The binder covers a patch of beta-2-microglobulin from Rostroraja eglanteria where an exposed strand edge runs beside aromatic side chains and a proline-containing loop. This 93-residue minibinder pairs its second strand with that edge and lays its first two helices over the neighbouring surface.

Target sequence: SPPQVVVYTYKPVVHGEKNTLLCHAKEFNPPNVELQLFEDGNVFSQANQTDLSFESNWKFKLTKFIELIPREDVEYSCHVMYMGKTSIYKLESF

Starting binder: GIRIRYIFENGRALTFEVEELDRKMIIFIKLVIMFFSAKSRGLEREAEELQNLIFEFLENLEGEPSEDFLRRYERWLSRGLHRGPRFEVEEDQ

The two are predicted to dock like this:
Amino acid sequence: SPPQVVVYTYKPVVHGEKNTLLCHAKEFNPPNVELQLFEDGNVFSQANQTDLSFESNWKFKLTKFIELIPREDVEYSCHVMYMGKTSIYKLESF
Amino acid sequence: GIRIRYIFENGRALTFEVEELDRKMIIFIKLVIMFFSAKSRGLEREAEELQNLIFEFLENLEGEPSEDFLRRYERWLSRGLHRGPRFEVEEDQ
């Protein structure tokens, strides 16, 4: 089954104020997944990643995150590559 | 429950948190470890074959693995890809 993905920030966005962008992928198996965080078309190469975690329900989960100062008029997204397909999940505006 | 953490040569970490380790779980865990071990070593053809084997296992999870599947699985185990990663085991109460 493909991952269920949510993208959000740790706290409400205040432009110019430090925050954390997170992408959670969960409830998937097989486990071959890749997550990348983007600002518009630019990947955050320095983003952090949790362990890939497997639980008793036979599903995996994975979180990609980065500390950033959110900018105005840019789009933040998580690109999820799974089973040969790429899906793009956008951070919703506040 | 039981918590097993594997650390691969490329720095990737994989954690299994399970209530018990039955035969099917052990087979699955070893297949996944071999897959990520192959990936970490750049053995892309092996990784693809192991991914296909994982798919087959999951598609037939309800029943017992076939003799043919187990024969292929044992052949993969003999290559020792699952023995390379470092691991830590914790049991909680």

All structures and binding outcomes here are predictions from a modelled interface, not measurements. Each round mutates the baseline, the best binder so far.

## Round 1: F35W/F55A

Binder Phe35, in the first helix, rests on target Asn32, while Phe55, in the second, meets target Pro30 and Met83. The pair of mutations is predicted to be neutral, and the baseline stays. Trp35 reaches further, to target Pro31 and Leu52, but Ala55 only grazes the target, so gain and loss may cancel.

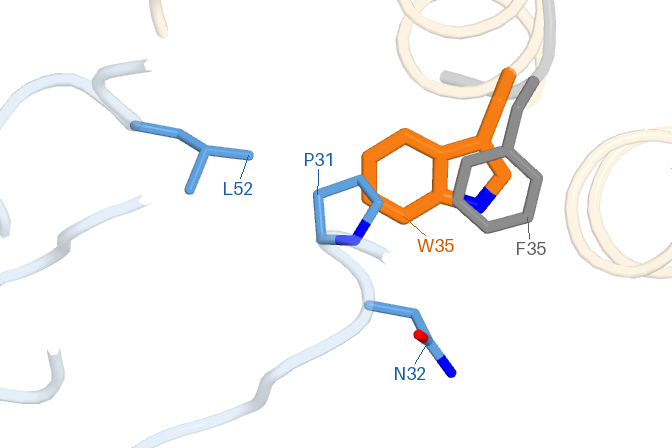
F35W beside target Pro31, Asn32 and Leu52, with the old side chain gray, the new one orange and target residues blue. Only one of the repeated predictions is pictured each time, with dashes for its possible hydrogen bonds; the text goes by what most predictions agree on, which may be fewer bonds.

## Round 2: A13V/E17K/F36Y/F55M

On the binder's pairing strand, Ala13 meets target Asp51 and Leu52, and Glu17 bonds to the target backbone near the like-charged Glu55. Binder Phe36 touches target Pro31 and Leu52, and Phe55 target Pro30 and Met83. The modelled interface holds level, so nothing is kept. Lys17 removes the repulsion and Tyr36 bonds to target Pro31's backbone, perhaps offset by losses elsewhere.

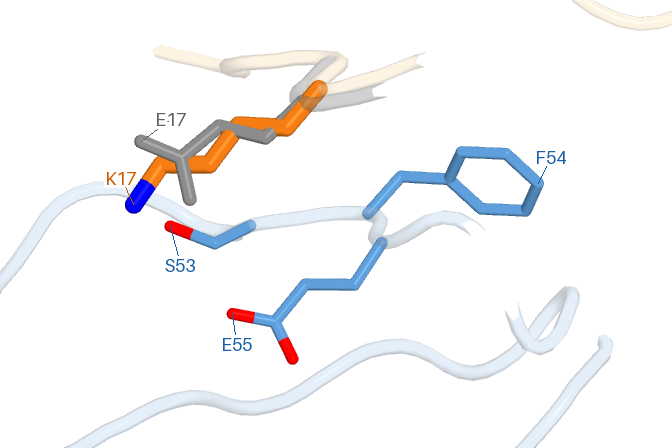
E17K with target Ser53, Phe54 and Glu55.

## Round 3: E17N/L58Y

Binder Glu17 lies near target Glu55, and second-helix Leu58 touches target Asn29, Pro30 and Trp58. This design is expected to be a stronger binder and becomes the baseline. Asn17 hydrogen-bonds to target Ser53 and Glu55, and Tyr58 to target Lys59. Trading repulsion for hydrogen bonds plausibly helps, though either mutation could contribute.

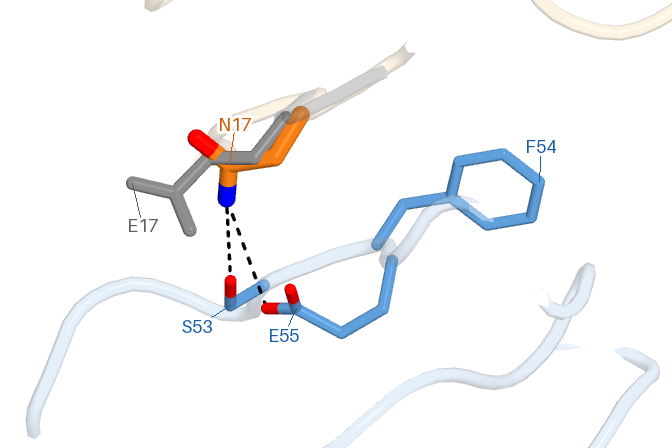
E17N with target Ser53, Phe54 and Glu55.

## Round 4: V32T/F35W

In the binder's first helix, Val32 lies against target Pro31 and Phe60, and Phe35 against target Asn32. The modelled interface deteriorates, and both mutations are dropped. Trp35 spreads as before, but binder Thr32 and Phe36 lose target Pro31. Threonine's hydroxyl may be poorly suited to this nonpolar spot.

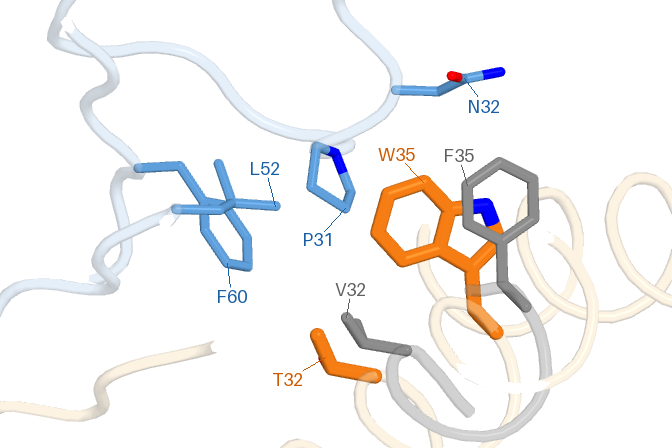
V32T/F35W with target Pro31, Asn32, Leu52 and Phe60.

## Round 5: F35W/D68S

Binder Phe35 touches target Asn32, while third-helix Asp68 has no lasting contact. The predicted effect is neutral, leaving the baseline unchanged. Trp35 adds target Pro31 and Leu52, but binder Gln51 loses its hydrogen bond to target Asn32, among other losses that may balance the gain.

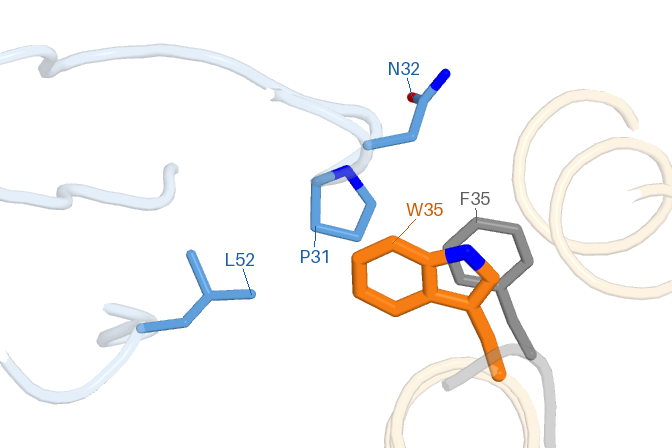
F35W with target Pro31, Asn32 and Leu52.

## Round 6: E44K/Q51L/D68S/W76L

Of these binder residues, only second-helix Gln51 steadily engages the target, hydrogen-bonding to its Asn32. The set is predicted to be slightly beneficial, and all four mutations enter the baseline. Leu51 settles against target Pro30 and Asn32. A nonpolar side chain may suit the proline ring, although the other mutations could act indirectly.

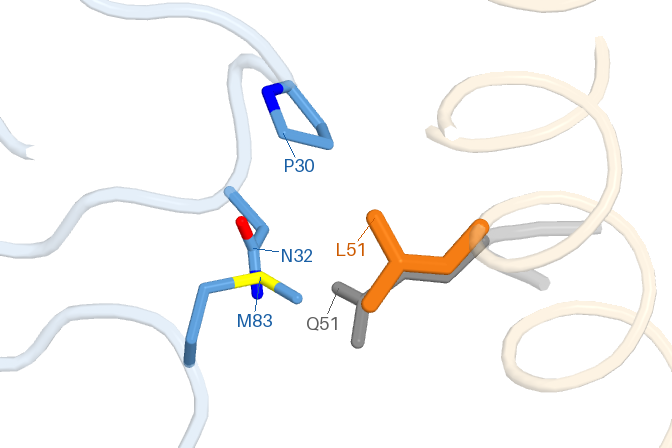
Q51L with target Pro30, Asn32 and Met83.

## Round 7: T15Y/Y58W

On the pairing strand, binder Thr15 hydrogen-bonds to target Asp51; binder Tyr58 touches target Asn29 and Lys59. The variant is expected to be a much weaker binder and is discarded. Although the new tryptophan adds contact with target Trp58, target Asp51 loses both that hydrogen bond and its salt bridge to binder Arg5. Binder Ala13 also unpairs from target Leu52, suggesting a disturbed strand edge.

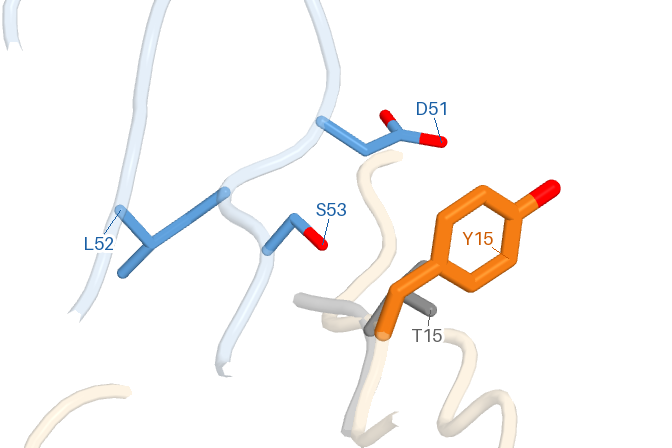
T15Y with target Asp51, Leu52 and Ser53.

## Round 8: F16I/L61V

Binder Phe16, on the strand, contacts target Phe54, and Leu61, in a loop, contacts target Trp58. Predicted binding is about the same, so the baseline stands. Both smaller side chains keep their partners, suggesting some tolerance in size, although binder Asn17 loses hydrogen bonds.

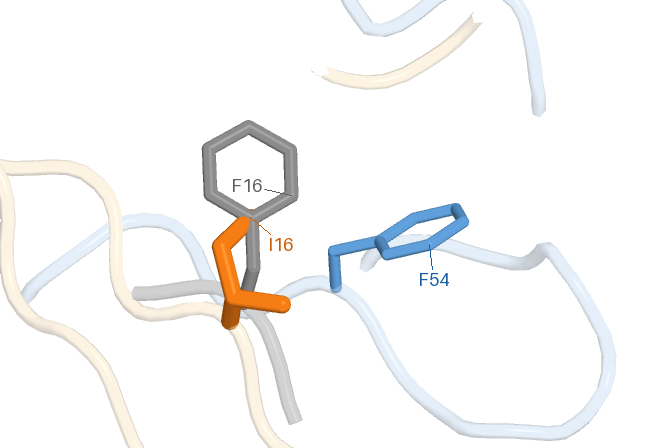
F16I with target Phe54.

## Round 9: T15H/V18W/V32W/L51Y

Binder Thr15 bonds to target Asp51 and Val18 touches target Phe54. In the helices, Val32 meets target Pro31 and Phe60, and Leu51 target Pro30 and Asn32. The combination is predicted to be strongly deleterious and is rejected. No reliable bound arrangement emerges, so contacts cannot explain it; the added bulk may simply not fit.

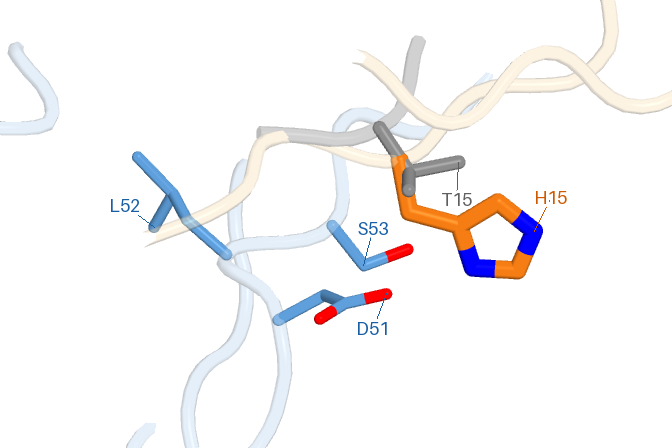
T15H with target Asp51, Leu52 and Ser53.

## Round 10: F35W/F55M/F87E

Binder Phe35 touches target Asn32, Phe55 touches target Pro30, and third-strand Phe87 has no stable target partner. The modelled interface improves, making this the baseline. Trp35 adds target Pro31 and Leu52, Met55 retains target Pro30, and binder Tyr58 shifts from target Lys59 to Trp58. Since earlier designs with F35W brought no gain, the benefit probably depends on its companions or the changed baseline.

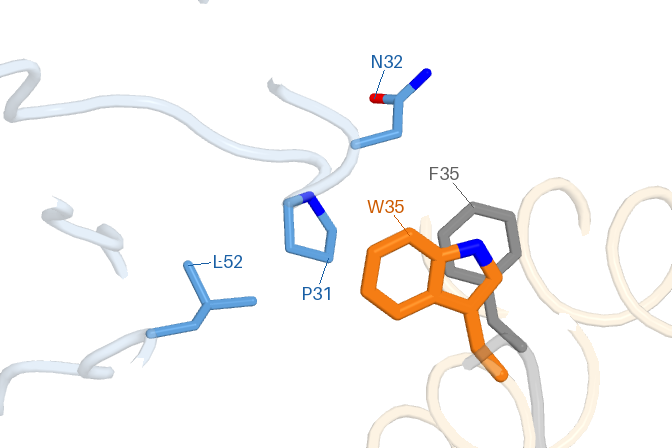
F35W with target Pro31, Asn32 and Leu52.

## Round 11: A13Y/E19N/M25W

Binder Ala13 sits against target Asp51, loop residue Glu19 brushes target Ser56, and first-helix Met25 covers target Phe54 and Trp58. A far weaker binder is expected, and the baseline remains. The binder cannot be placed with confidence, so crowding at positions 13 and 25 is only a guess.

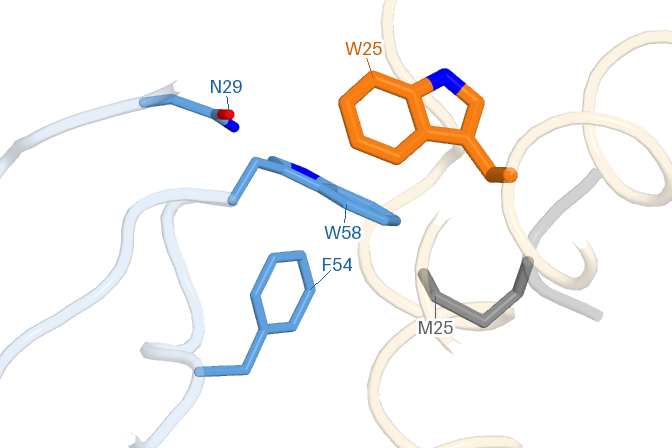
M25W with target Asn29, Phe54 and Trp58.

## Round 12: A13P/Y58N

Binder Ala13 pairs with target Leu52, and Tyr58 leans on target Asn29 and Trp58. These mutations are predicted to be deleterious and are not retained. Asn58 hydrogen-bonds to the same partners and Pro13 keeps its contacts, but binder Trp35 loses target Leu52. Proline may strain the strand, or the aromatic ring may be missed.

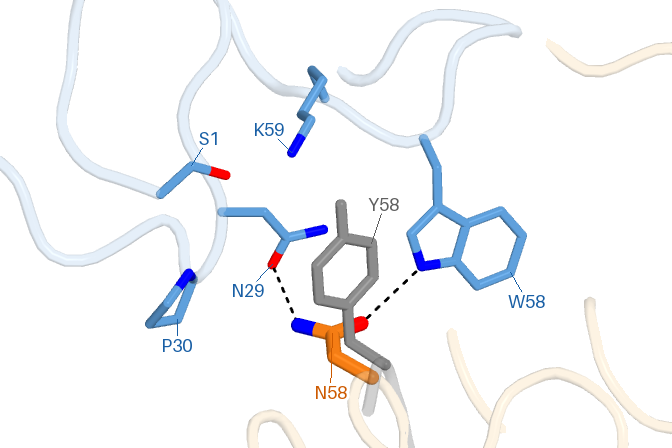
Y58N with target Ser1, Asn29, Pro30, Trp58 and Lys59.

## Round 13: K39Y/I54Y/L61M

Binder Lys39, in the first helix, forms a salt bridge with target Glu34. Second-helix Ile54 skims target Asn29 to Pro31, and Leu61 touches target Trp58. The modelled interface deteriorates sharply, so the baseline holds. Both tyrosines gain hydrogen bonds, but the bridge from position 39 disappears, and binder Met25, Phe28 and Trp35 lose contacts. The rings may lever the first helix away.

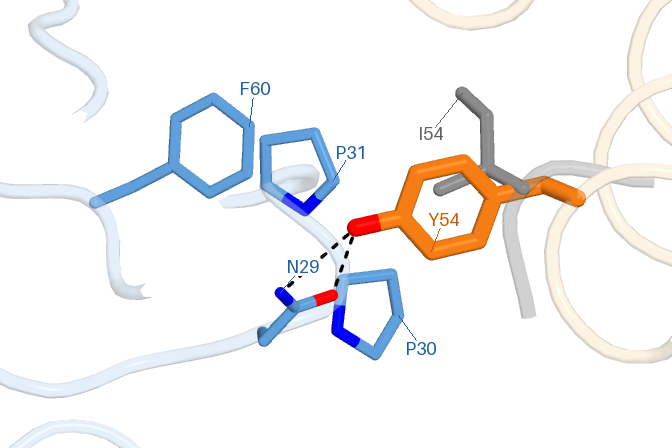
I54Y with target Asn29, Pro30, Pro31 and Phe60.

## Round 14: R5Y/T15W/Y58T

Binder Arg5, on the first strand, joins Thr15 in holding target Asp51; Tyr58 contacts target Asn29 and Trp58. This design is expected to bind far more weakly and is set aside. Tyr5 offers a hydrogen bond in place of the salt bridge, Trp15 cannot replace threonine's bond, and Thr58 scarcely reaches the target. Binder Ala13 unpairs again, pointing to the strand edge.

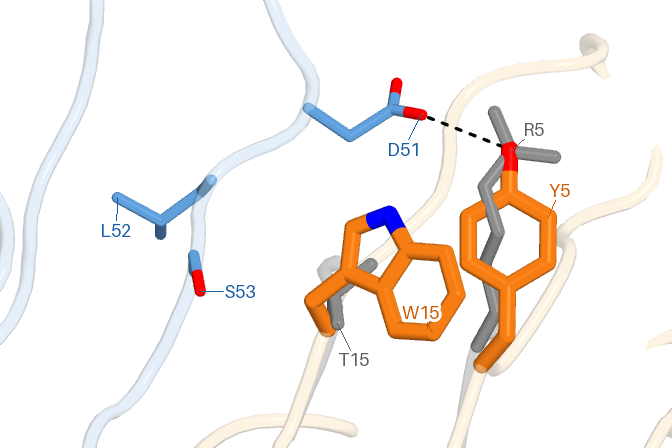
R5Y/T15W with target Asp51, Leu52 and Ser53.

## Round 15: T15N/I54N/L61M

Binder Thr15 bonds to target Asp51, Ile54 skims the target's proline loop, and Leu61 meets target Trp58. The set is predicted to be highly deleterious and is dropped. Met61 keeps its contact, but Asn15 loses the bond to target Asp51 and binder Ala13 unpairs. Asparagine is fairly small, so threonine's hydroxyl and strand-favoring shape probably matter beyond size alone.

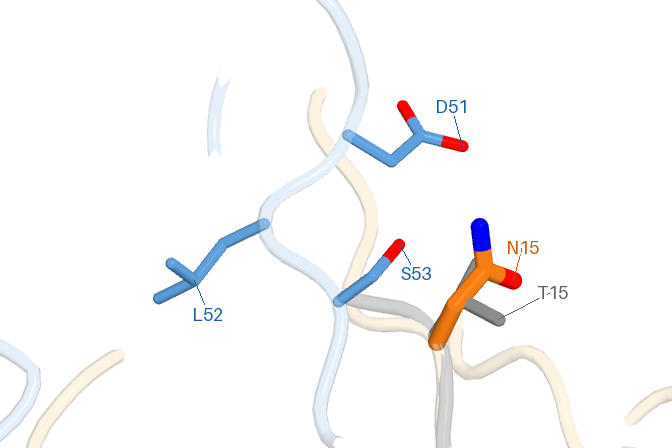
T15N with target Asp51, Leu52 and Ser53.

## Round 16: A13V/N17E/W35F/Y58L

Binder Ala13 touches target Asp51, and Asn17 bonds to target Ser53 and Glu55. Trp35 spans target Pro31, Asn32 and Leu52, and Tyr58 target Asn29 and Trp58. The modelled interface deteriorates slightly, and nothing carries forward. Glu17 restores the repulsion with target Glu55 and Phe35 reaches only target Asn32, while packing gained elsewhere may soften the cost.

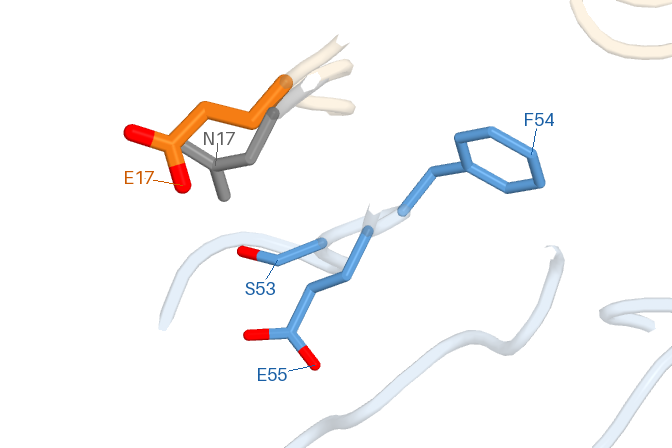
N17E with target Ser53, Phe54 and Glu55.

## Round 17: I26E/W35Y/Y58N/P85L

Binder Ile26 and Pro85 lack steady target contacts. Trp35 covers target Pro31, Asn32 and Leu52, and Tyr58 target Asn29 and Trp58. The mutations are predicted to be neutral and are not adopted. Tyr35 keeps only target Asn32, and Asn58 again forms hydrogen bonds. Its tolerance here suggests that A13P was the greater liability in round 12.

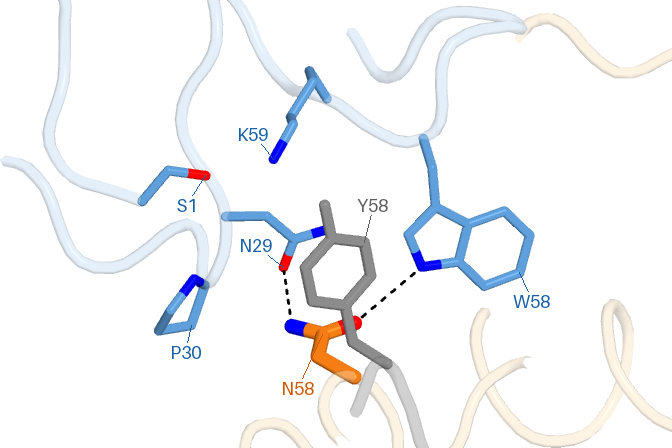
Y58N with target Ser1, Asn29, Pro30, Trp58 and Lys59.

## Round 18: Y58L/L61P

Binder Tyr58 and Leu61 both contact target Trp58, with Tyr58 also reaching target Asn29. Expected binding hardly changes, and the baseline stays. Leu58 and Pro61 preserve these contacts. Tyrosine thus seems dispensable, hinting that E17N mattered more in round 3.

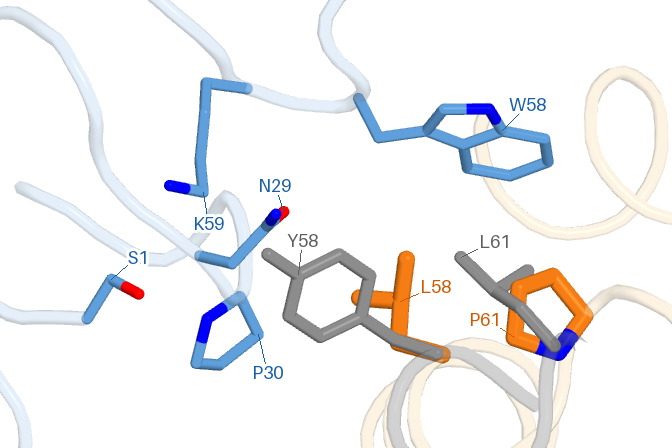
Y58L/L61P with target Ser1, Asn29, Pro30, Trp58 and Lys59.

## What the target wants

The best design comes from round 10, carries E17N/F35W/E44K/Q51L/F55M/L58Y/D68S/W76L/F87E, and has a confidently modelled interface. It is expected to be a far stronger binder than the starting design.

Final binder: GIRIRYIFENGRALTFNVEELDRKMIIFIKLVIMWFSAKSRGLKREAEELLNLIMEFYENLEGEPSESFLRRYERLLSRGLHRGPREEVEEDQ

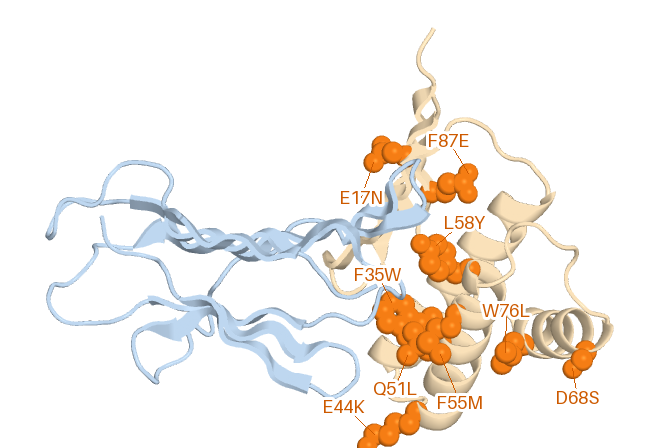
The final complex, with the target pale blue, the binder pale orange and side chains that differ from the start as orange spheres.

The predictions favor an intact strand pairing along target Leu52 to Ser56. At one end, binder Arg5 and Thr15 supply a positive charge and a hydroxyl for target Asp51. Every design replacing Thr15 fares far worse, though always with other mutations present. At the other end, neutral, polar Asn17 appears to suit target Ser53 and Glu55.

They also favor hydrophobic cover for target Phe54, Trp58 and Phe60 from binder positions 16, 18, 25, 28, 32, 57, 58 and 61, with some latitude at 16, 58 and 61. Binder Trp35, Leu51 and Met55 fit against the target's proline loop, and binder Lys39 complements target Glu34.

The modelled results argue against an acid at binder position 17, a polar residue at 32, proline at 13, and several bulky aromatics added where the fit is already close. New contacts appear to help only when the strand pairing and hydrophobic cover survive.